# Variants of a minibinder against the human ASC pyrin domain

The target is the pyrin domain of human apoptosis-associated speck-like protein containing a CARD (ASC).

Target sequence: MGRARDAILDALENLTAEELKKFKLKLLSVPLREGYGRIPRGALLSMDALDLTDKLVSFYLETYGAELTANVLRDMGLQEMAGQLQAATHQ

Starting binder sequence: SYARWRETIARWRALKEKNSDNPILAAKAEEIIDRLQRKLELEMENGNGGLTMDDFNLFEEVADLVGRGDATDAEAEEIFDLIIDLL

Predicted structure:
């Protein structure tokens, strides 16, 4: 399901530099579904959008990775972008 | 109302004090406090502080994360640098 990976990348690449910094900071404390581990903080803070997309998919798989990404975007006030991501991953 | 401004600044002052034994972290926390205070002054003068409710939530969540010891000192330095860049 490369569609979800592509949707995550598209969302993260369209963030401004400031929005990406906020995204990474929010990701540090975002609630995780039971059974999932947290991405190590040292690796996370230095990532660009491509690295972050790859890490989200490898750690959480495409379906949960997309859900988690949308949740963080919503939590930082980017409701429309979160909705677009979710719409892209359900088609 | 300036309540969220004062609450966030107070949270970061408490964090600076909690890290008083680490001069690098204390100095970075002081820079964050100084920048928040400057933005509050702009808000009071003309409403141009430039922070949203989501920003206050973010800065308080980060202060709590570092304050409870969830981050190493090296991670906290990087976190503080990102917050400085946002302010």
């Amino acid at each position: 399901m490369g569609r979800a990976r592509d949707a995550i990348l598209d969302a993260l690449e369209n963030l401004t530099a400031e929005e990406l910094k906020k995204f990474k900071l929010k990701l540090l404390s975002v609630p995780l579904r039971e059974g999932y581990g947290r991405i190590p903080r040292g690796a996370l803070l230095s990532m660009d959008a491509l690295d972050l997309t790859d890490k989200l998919v490898s750690f959480y798989l495409e379906t949960y990775g997309a859900e988690l990404t949308a949740n963080v975007l919503r939590d930082m006030g980017l409701q429309e972008m979160a909705g677009q991501l979710q719409a892209a991953t359900h088609q | 109302s300036y309540a969220r401004w004062r609450e966030t600044i107070a949270r970061w002052r408490a964090l600076k004090e909690k890290n008083s034994d680490n001069p690098i972290l204390a100095a970075k926390a002081e820079e964050i406090i100084d920048r928040l205070q400057r933005k509050l002054e702009l808000e009071m003068e003309n409403g141009n502080g430039g922070l949203t409710m989501d920003d206050f939530n973010l800065f308080e969540e980060v202060a709590d994360l570092v304050g409870r010891g969830d981050a190493t000192d090296a991670e906290a330095e990087e976190i503080f640098d990102l917050i400085i860049d946002l302010l």

All structures below are predicted, and the binding outcomes are computed from them rather than measured.

Variant 1. If D70E is introduced into the starting binder, binding is predicted to improve. Asp70, in a binder loop, hydrogen-bonds through its backbone to target Arg41. Glu70 keeps that bond and adds a salt bridge to the same arginine, plausibly because it reaches one methylene farther. Binder Glu75 also comes to rest against target Gly42. This variant becomes the current lead.

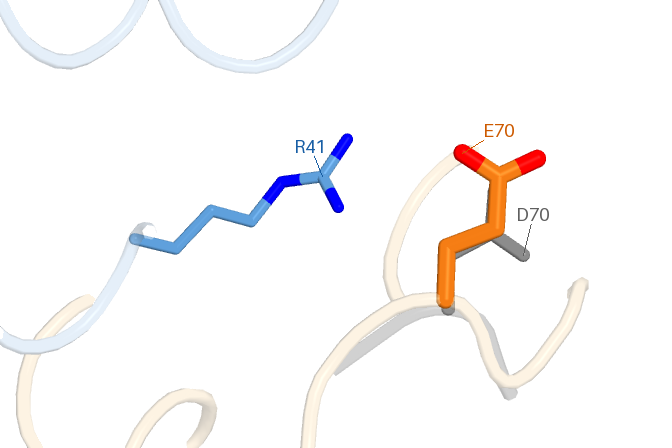
D70E beside target Arg41, with the old side chain in gray, the new one in orange and the target residue in blue. Only one of the repeated predictions is pictured each time, with dashes for its possible hydrogen bonds; the text counts only contacts that most of the models share.

Variant 2. With L86M, predicted binding weakens sharply. In the current lead, Leu86 of binder helix 4 lies against target Glu18, Lys21 and Lys22. With methionine, the binder cannot be placed reliably, so the new contacts are unknown. Leucine's compact shape may suit the nonpolar stems of these charged residues better than a flexible chain does. Leu86 is retained.

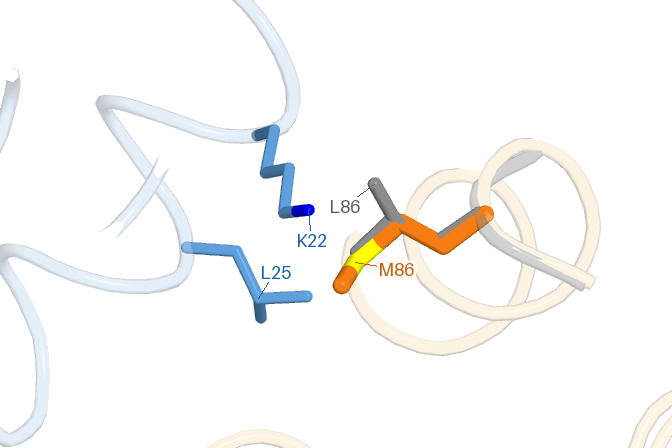
L86M with target Lys22 and Leu25, the previous binder superposed on the new pose.

Variant 3. For N57Q, the prediction is weaker binding than the current lead. Asn57, in binder helix 3, only grazes target Lys26, whereas Gln57 hydrogen-bonds to target Asp75. Binder Asp54 gains a hydrogen bond to the backbone of target Gly77, but binder Glu75 loses its packing against target Gly42. The added bonds may come at the cost of fit elsewhere, and the mutation is dropped.

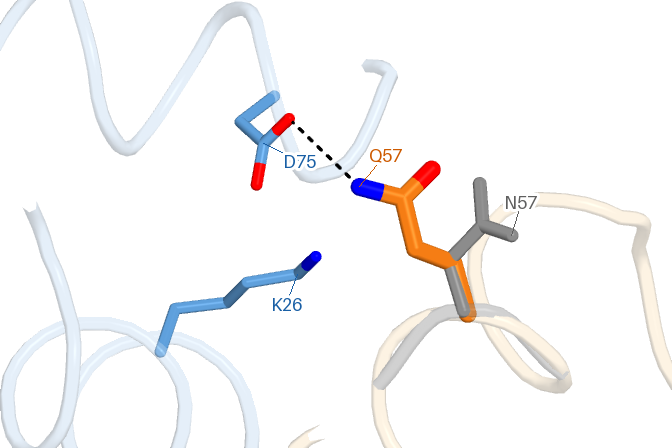
N57Q with target Lys26 and Asp75.

Variant 4. The D54A variant's predicted affinity rises above that of the current lead. Both aspartate and alanine at this helix 3 position rest against target Met76, so the contacts do not explain the gain. Alanine may help by favoring the helix or by removing a negative charge near target Asp75. The current lead now carries D70E and D54A.

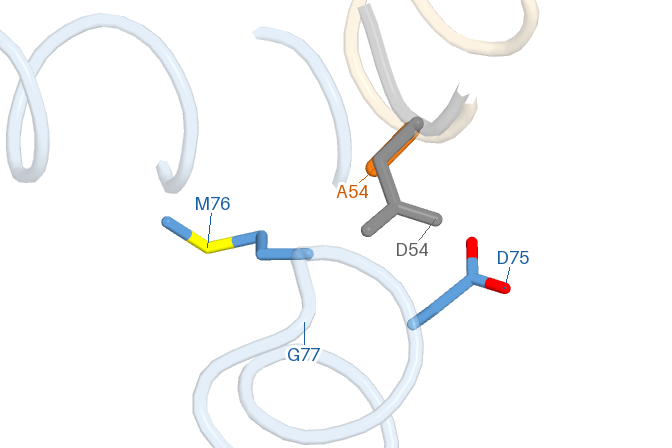
D54A with target Asp75, Met76 and Gly77.

Variant 5. If E78F is introduced, binding is expected to weaken greatly. Glu78, in binder helix 4, makes only glancing contact with target Gly42 and Leu45. Phe78 packs against Leu45, and binder Ile83 meets target Leu25. However, binder Leu82 loses target Leu45, binder Ala54 loses target Met76, and binder Glu61 moves away from the like-charged target Asp75. The bulky ring may displace Leu82 and shift the binder. Glu78 is kept.

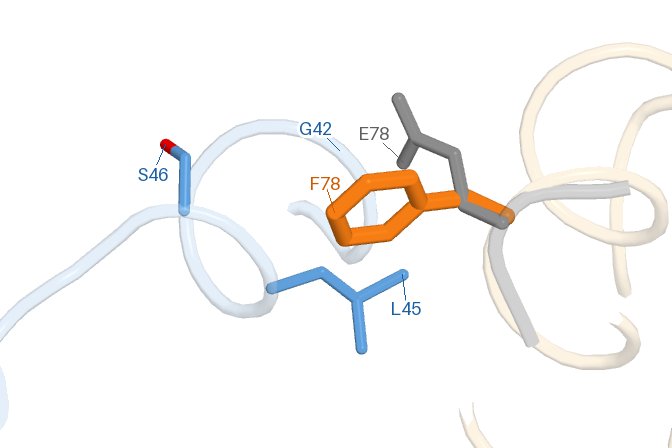
E78F with target Gly42, Leu45 and Ser46.

Variant 6. With L86Q, modelled binding weakens severely. Leucine's packing against target Glu18, Lys21 and Lys22 gives way to a complex too uncertain to interpret. A polar amide is probably a poor substitute here, although the methionine result suggests that hydrophobicity alone is not enough. The current lead is unchanged.

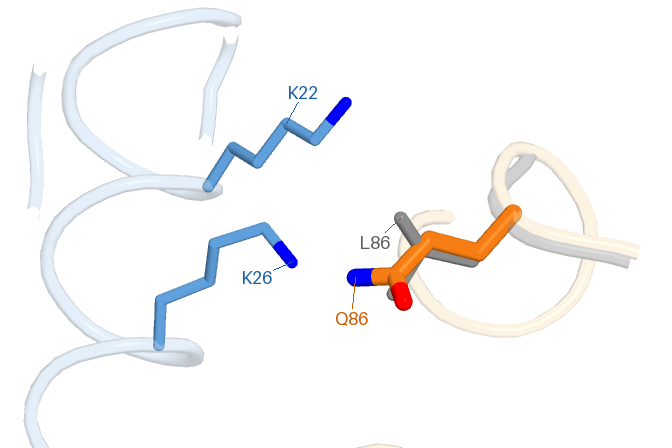
L86Q with target Lys22 and Lys26, the previous binder superposed on the new pose.

Variant 7. For E70L, the prediction is much weaker binding than the current lead. Binder Glu70 holds target Arg41 through a backbone hydrogen bond and a salt bridge, while the leucine variant yields no dependable binding geometry. Leucine's side chain offers arginine no polar partner and may also disturb the loop. Glu70 stays.

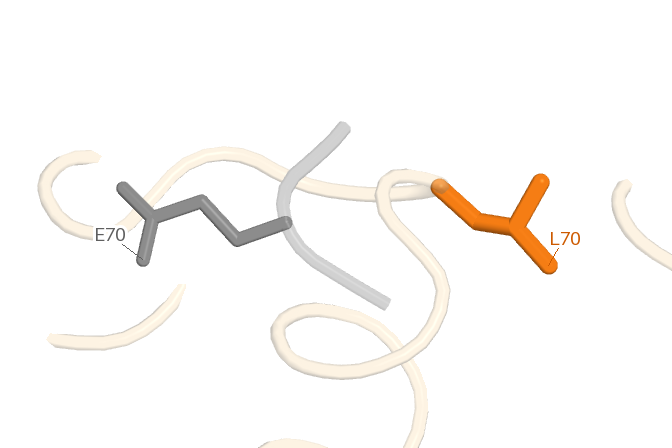
E70L, the previous binder superposed on the new pose, with no target residue near enough to draw.

Variant 8. The Q37E variant's computed affinity stays about level with the current lead. Position 37, in binder helix 2, has no consistent target contact with either side chain. Elsewhere, binder Glu61 moves away from the like charge of target Asp75, and binder Asp85 stops packing against target Lys21. These changes may be minor or may offset each other. The mutation is not carried forward.

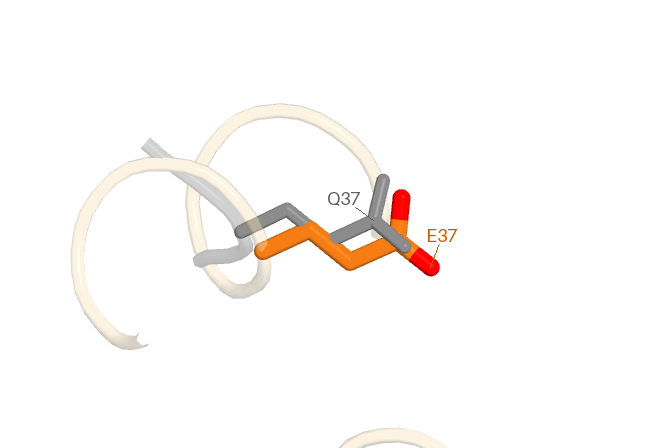
Q37E, with no target residue near enough to draw.

Variant 9. If E70Q is introduced, binding is predicted to stay about the same. Gln70 keeps the backbone hydrogen bond to target Arg41 but loses the salt bridge, while binder Glu78 gains packing against target Leu45. Taken with the aspartate and leucine results, this suggests that a polar side chain of sufficient length matters more here than charge. The current lead keeps Glu70.

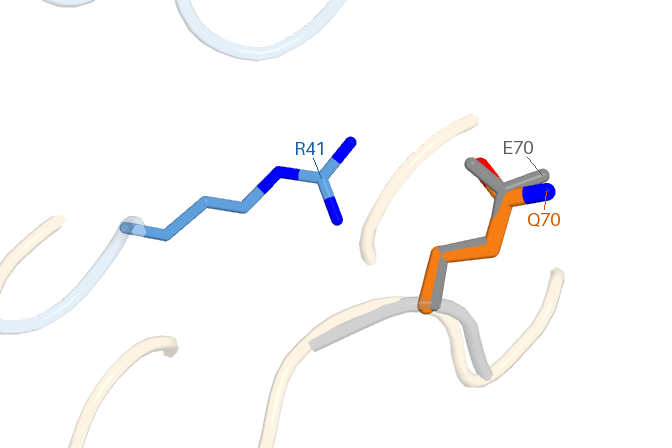
E70Q with target Arg41.

Variant 10. With D85E, predicted binding holds steady. Asp85, in binder helix 4, both packs against target Lys21 and forms a salt bridge with it. Glu85 preserves only the salt bridge, suggesting that the charge pair tolerates either length and that the packing adds little. Asp85 is retained.

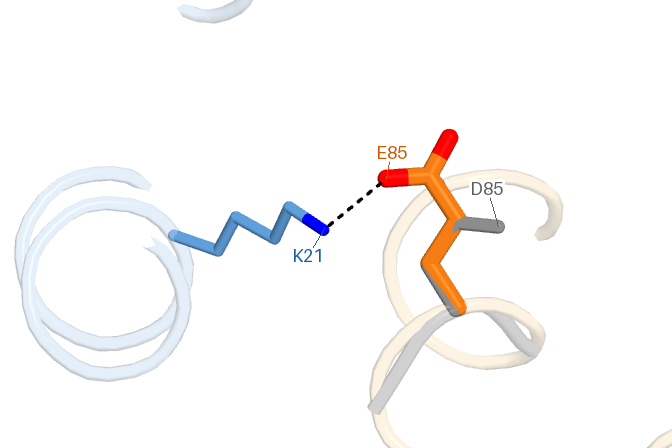
D85E with target Lys21.

Variant 11. For L82I, the prediction is far weaker binding than the current lead. Leu82, in binder helix 4, nestles among target Lys21, Leu25 and Leu45, but no trustworthy arrangement of the complex emerges with isoleucine. The two residues are alike in size and hydrophobicity, so isoleucine's branch next to the backbone may be what hinders the helix or its packing. The mutation is dropped.

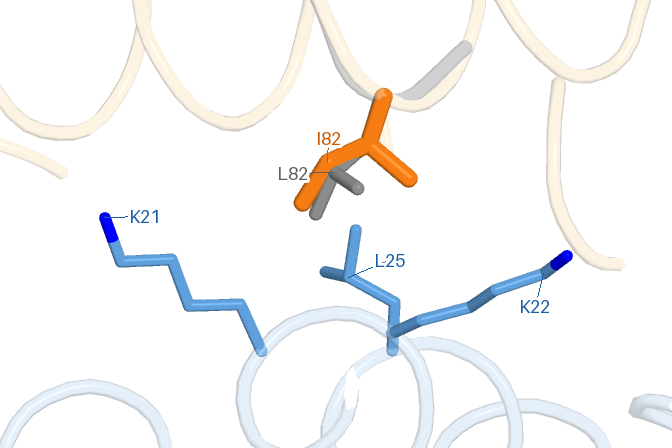
L82I with target Lys21, Lys22 and Leu25, the previous binder superposed on the new pose.

Variant 12. The L86W variant's predicted affinity sinks far below that of the current lead. The binder's placement becomes uncertain, leaving nothing to compare with leucine's contacts to target Glu18, Lys21 and Lys22. The indole may be too large, and together with methionine and glutamine it points to a site that depends on leucine's shape. Leu86 stays.

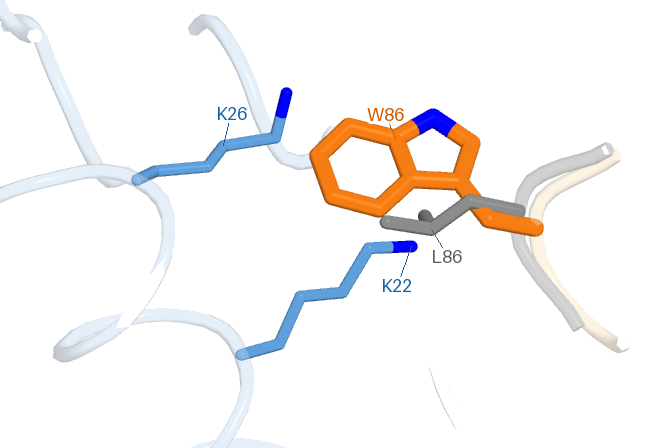
L86W with target Lys22 and Lys26, the previous binder superposed on the new pose.

Variant 13. If L82M is introduced, binding is expected to improve slightly. Met82 touches the same target residues as leucine: Lys21, Leu25 and Leu45. Binder Glu61 no longer sits near the like-charged target Asp75, and binder Asp85 loses its packing against target Lys21, but both changes also accompany Q37E without benefit. The unbranched chain may simply settle a little more easily. L82M joins the current lead.

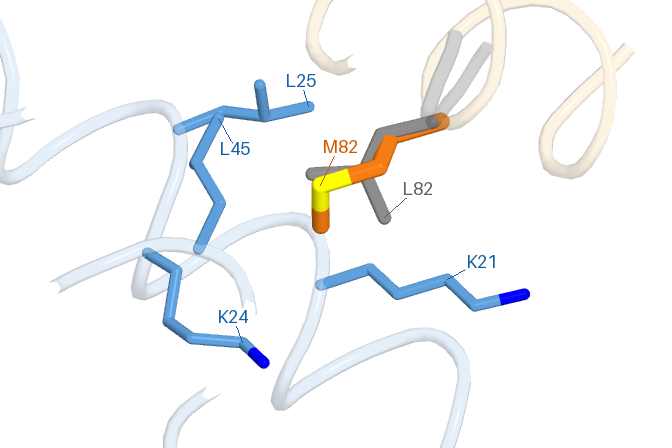
L82M with target Lys21, Lys24, Leu25 and Leu45.

Variant 14. With M82D, modelled binding is essentially unchanged. Asp82 still lies against target Lys21 and Leu25, loses Leu45 and forms a salt bridge with Lys21. Binder Val62 also loses its contact with target Leu25. The new charge pair plausibly offsets the lost packing, so this position need not be hydrophobic. Met82 is kept.

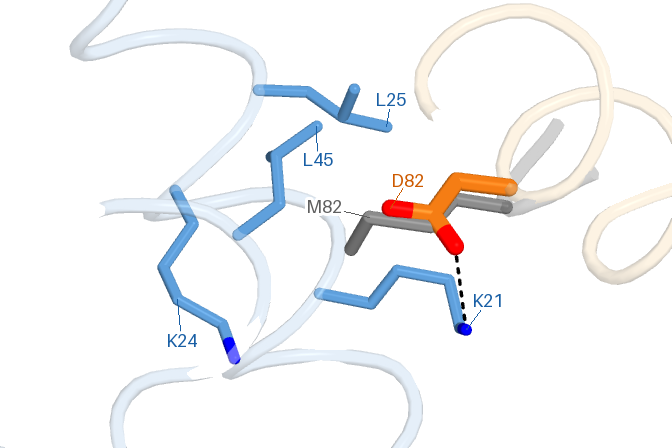
M82D with target Lys21, Lys24, Leu25 and Leu45.

Variant 15. For E75D, the prediction is binding on a par with the current lead. Glu75, in binder helix 4, rests against target Arg41 and Gly42 and hydrogen-bonds to the Gly42 backbone. The shorter aspartate only brushes those residues and target Leu45, while binder Ile79 gains packing against Leu45, which may compensate. The mutation is not adopted.

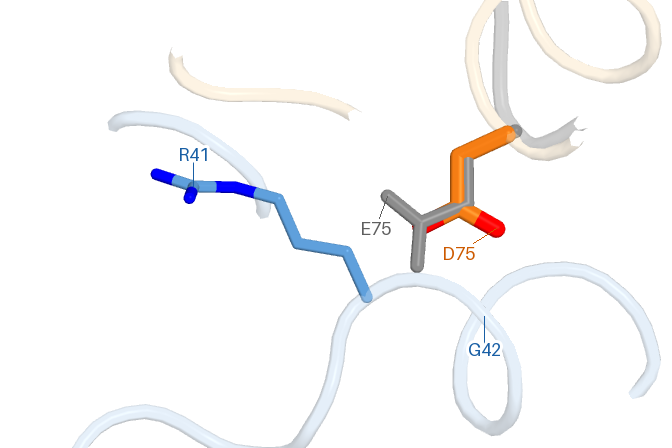
E75D with target Arg41 and Gly42.

The best design overall is variant 13, which combines D54A, D70E and L82M. It is predicted to bind far better than the starting binder, and its interface is modelled with confidence.

Final binder sequence: SYARWRETIARWRALKEKNSDNPILAAKAEEIIDRLQRKLELEMENGNGGLTMADFNLFEEVADLVGRGEATDAEAEEIFDMIIDLL

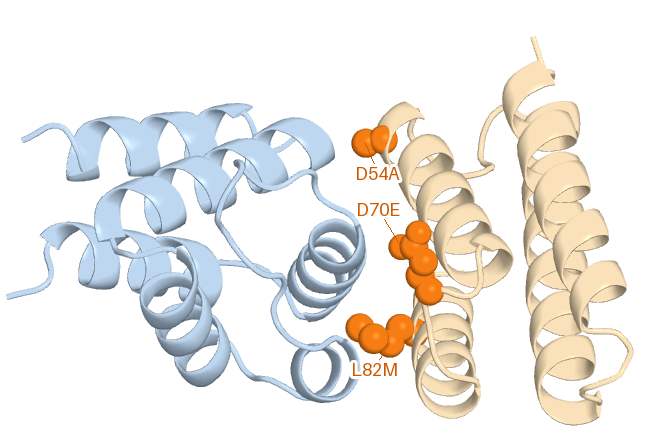
The final complex, with the target in pale blue, the binder in pale orange and the side chains changed by D54A, D70E and L82M as orange spheres.

The predictions favor a binder that covers target Leu25 and Leu28 with nonpolar side chains, here Leu58, Val62, Leu65, Ile79 and Met82, and meets the surrounding positive charges with acidic ones. Binder Asp55, Glu61, Glu70 and Asp85 pair with target Lys22, Lys26, Arg41 and Lys21, respectively. Of these binder positions, only 70, 82 and 85 are tested by mutation.

On the binder, position 86 favors leucine over every alternative tried. Position 70 favors a long polar side chain, glutamate or glutamine, and position 54 favors alanine over aspartate beside target Met76. Position 82 accepts methionine, leucine or aspartate, none of which branches next to the backbone, while positions 75 and 85 accept either acidic residue. The predictions argue against methionine, glutamine or tryptophan at 86, isoleucine at 82 and leucine at 70. They also disfavor phenylalanine at 78 and glutamine at 57, whose new contacts come with losses elsewhere.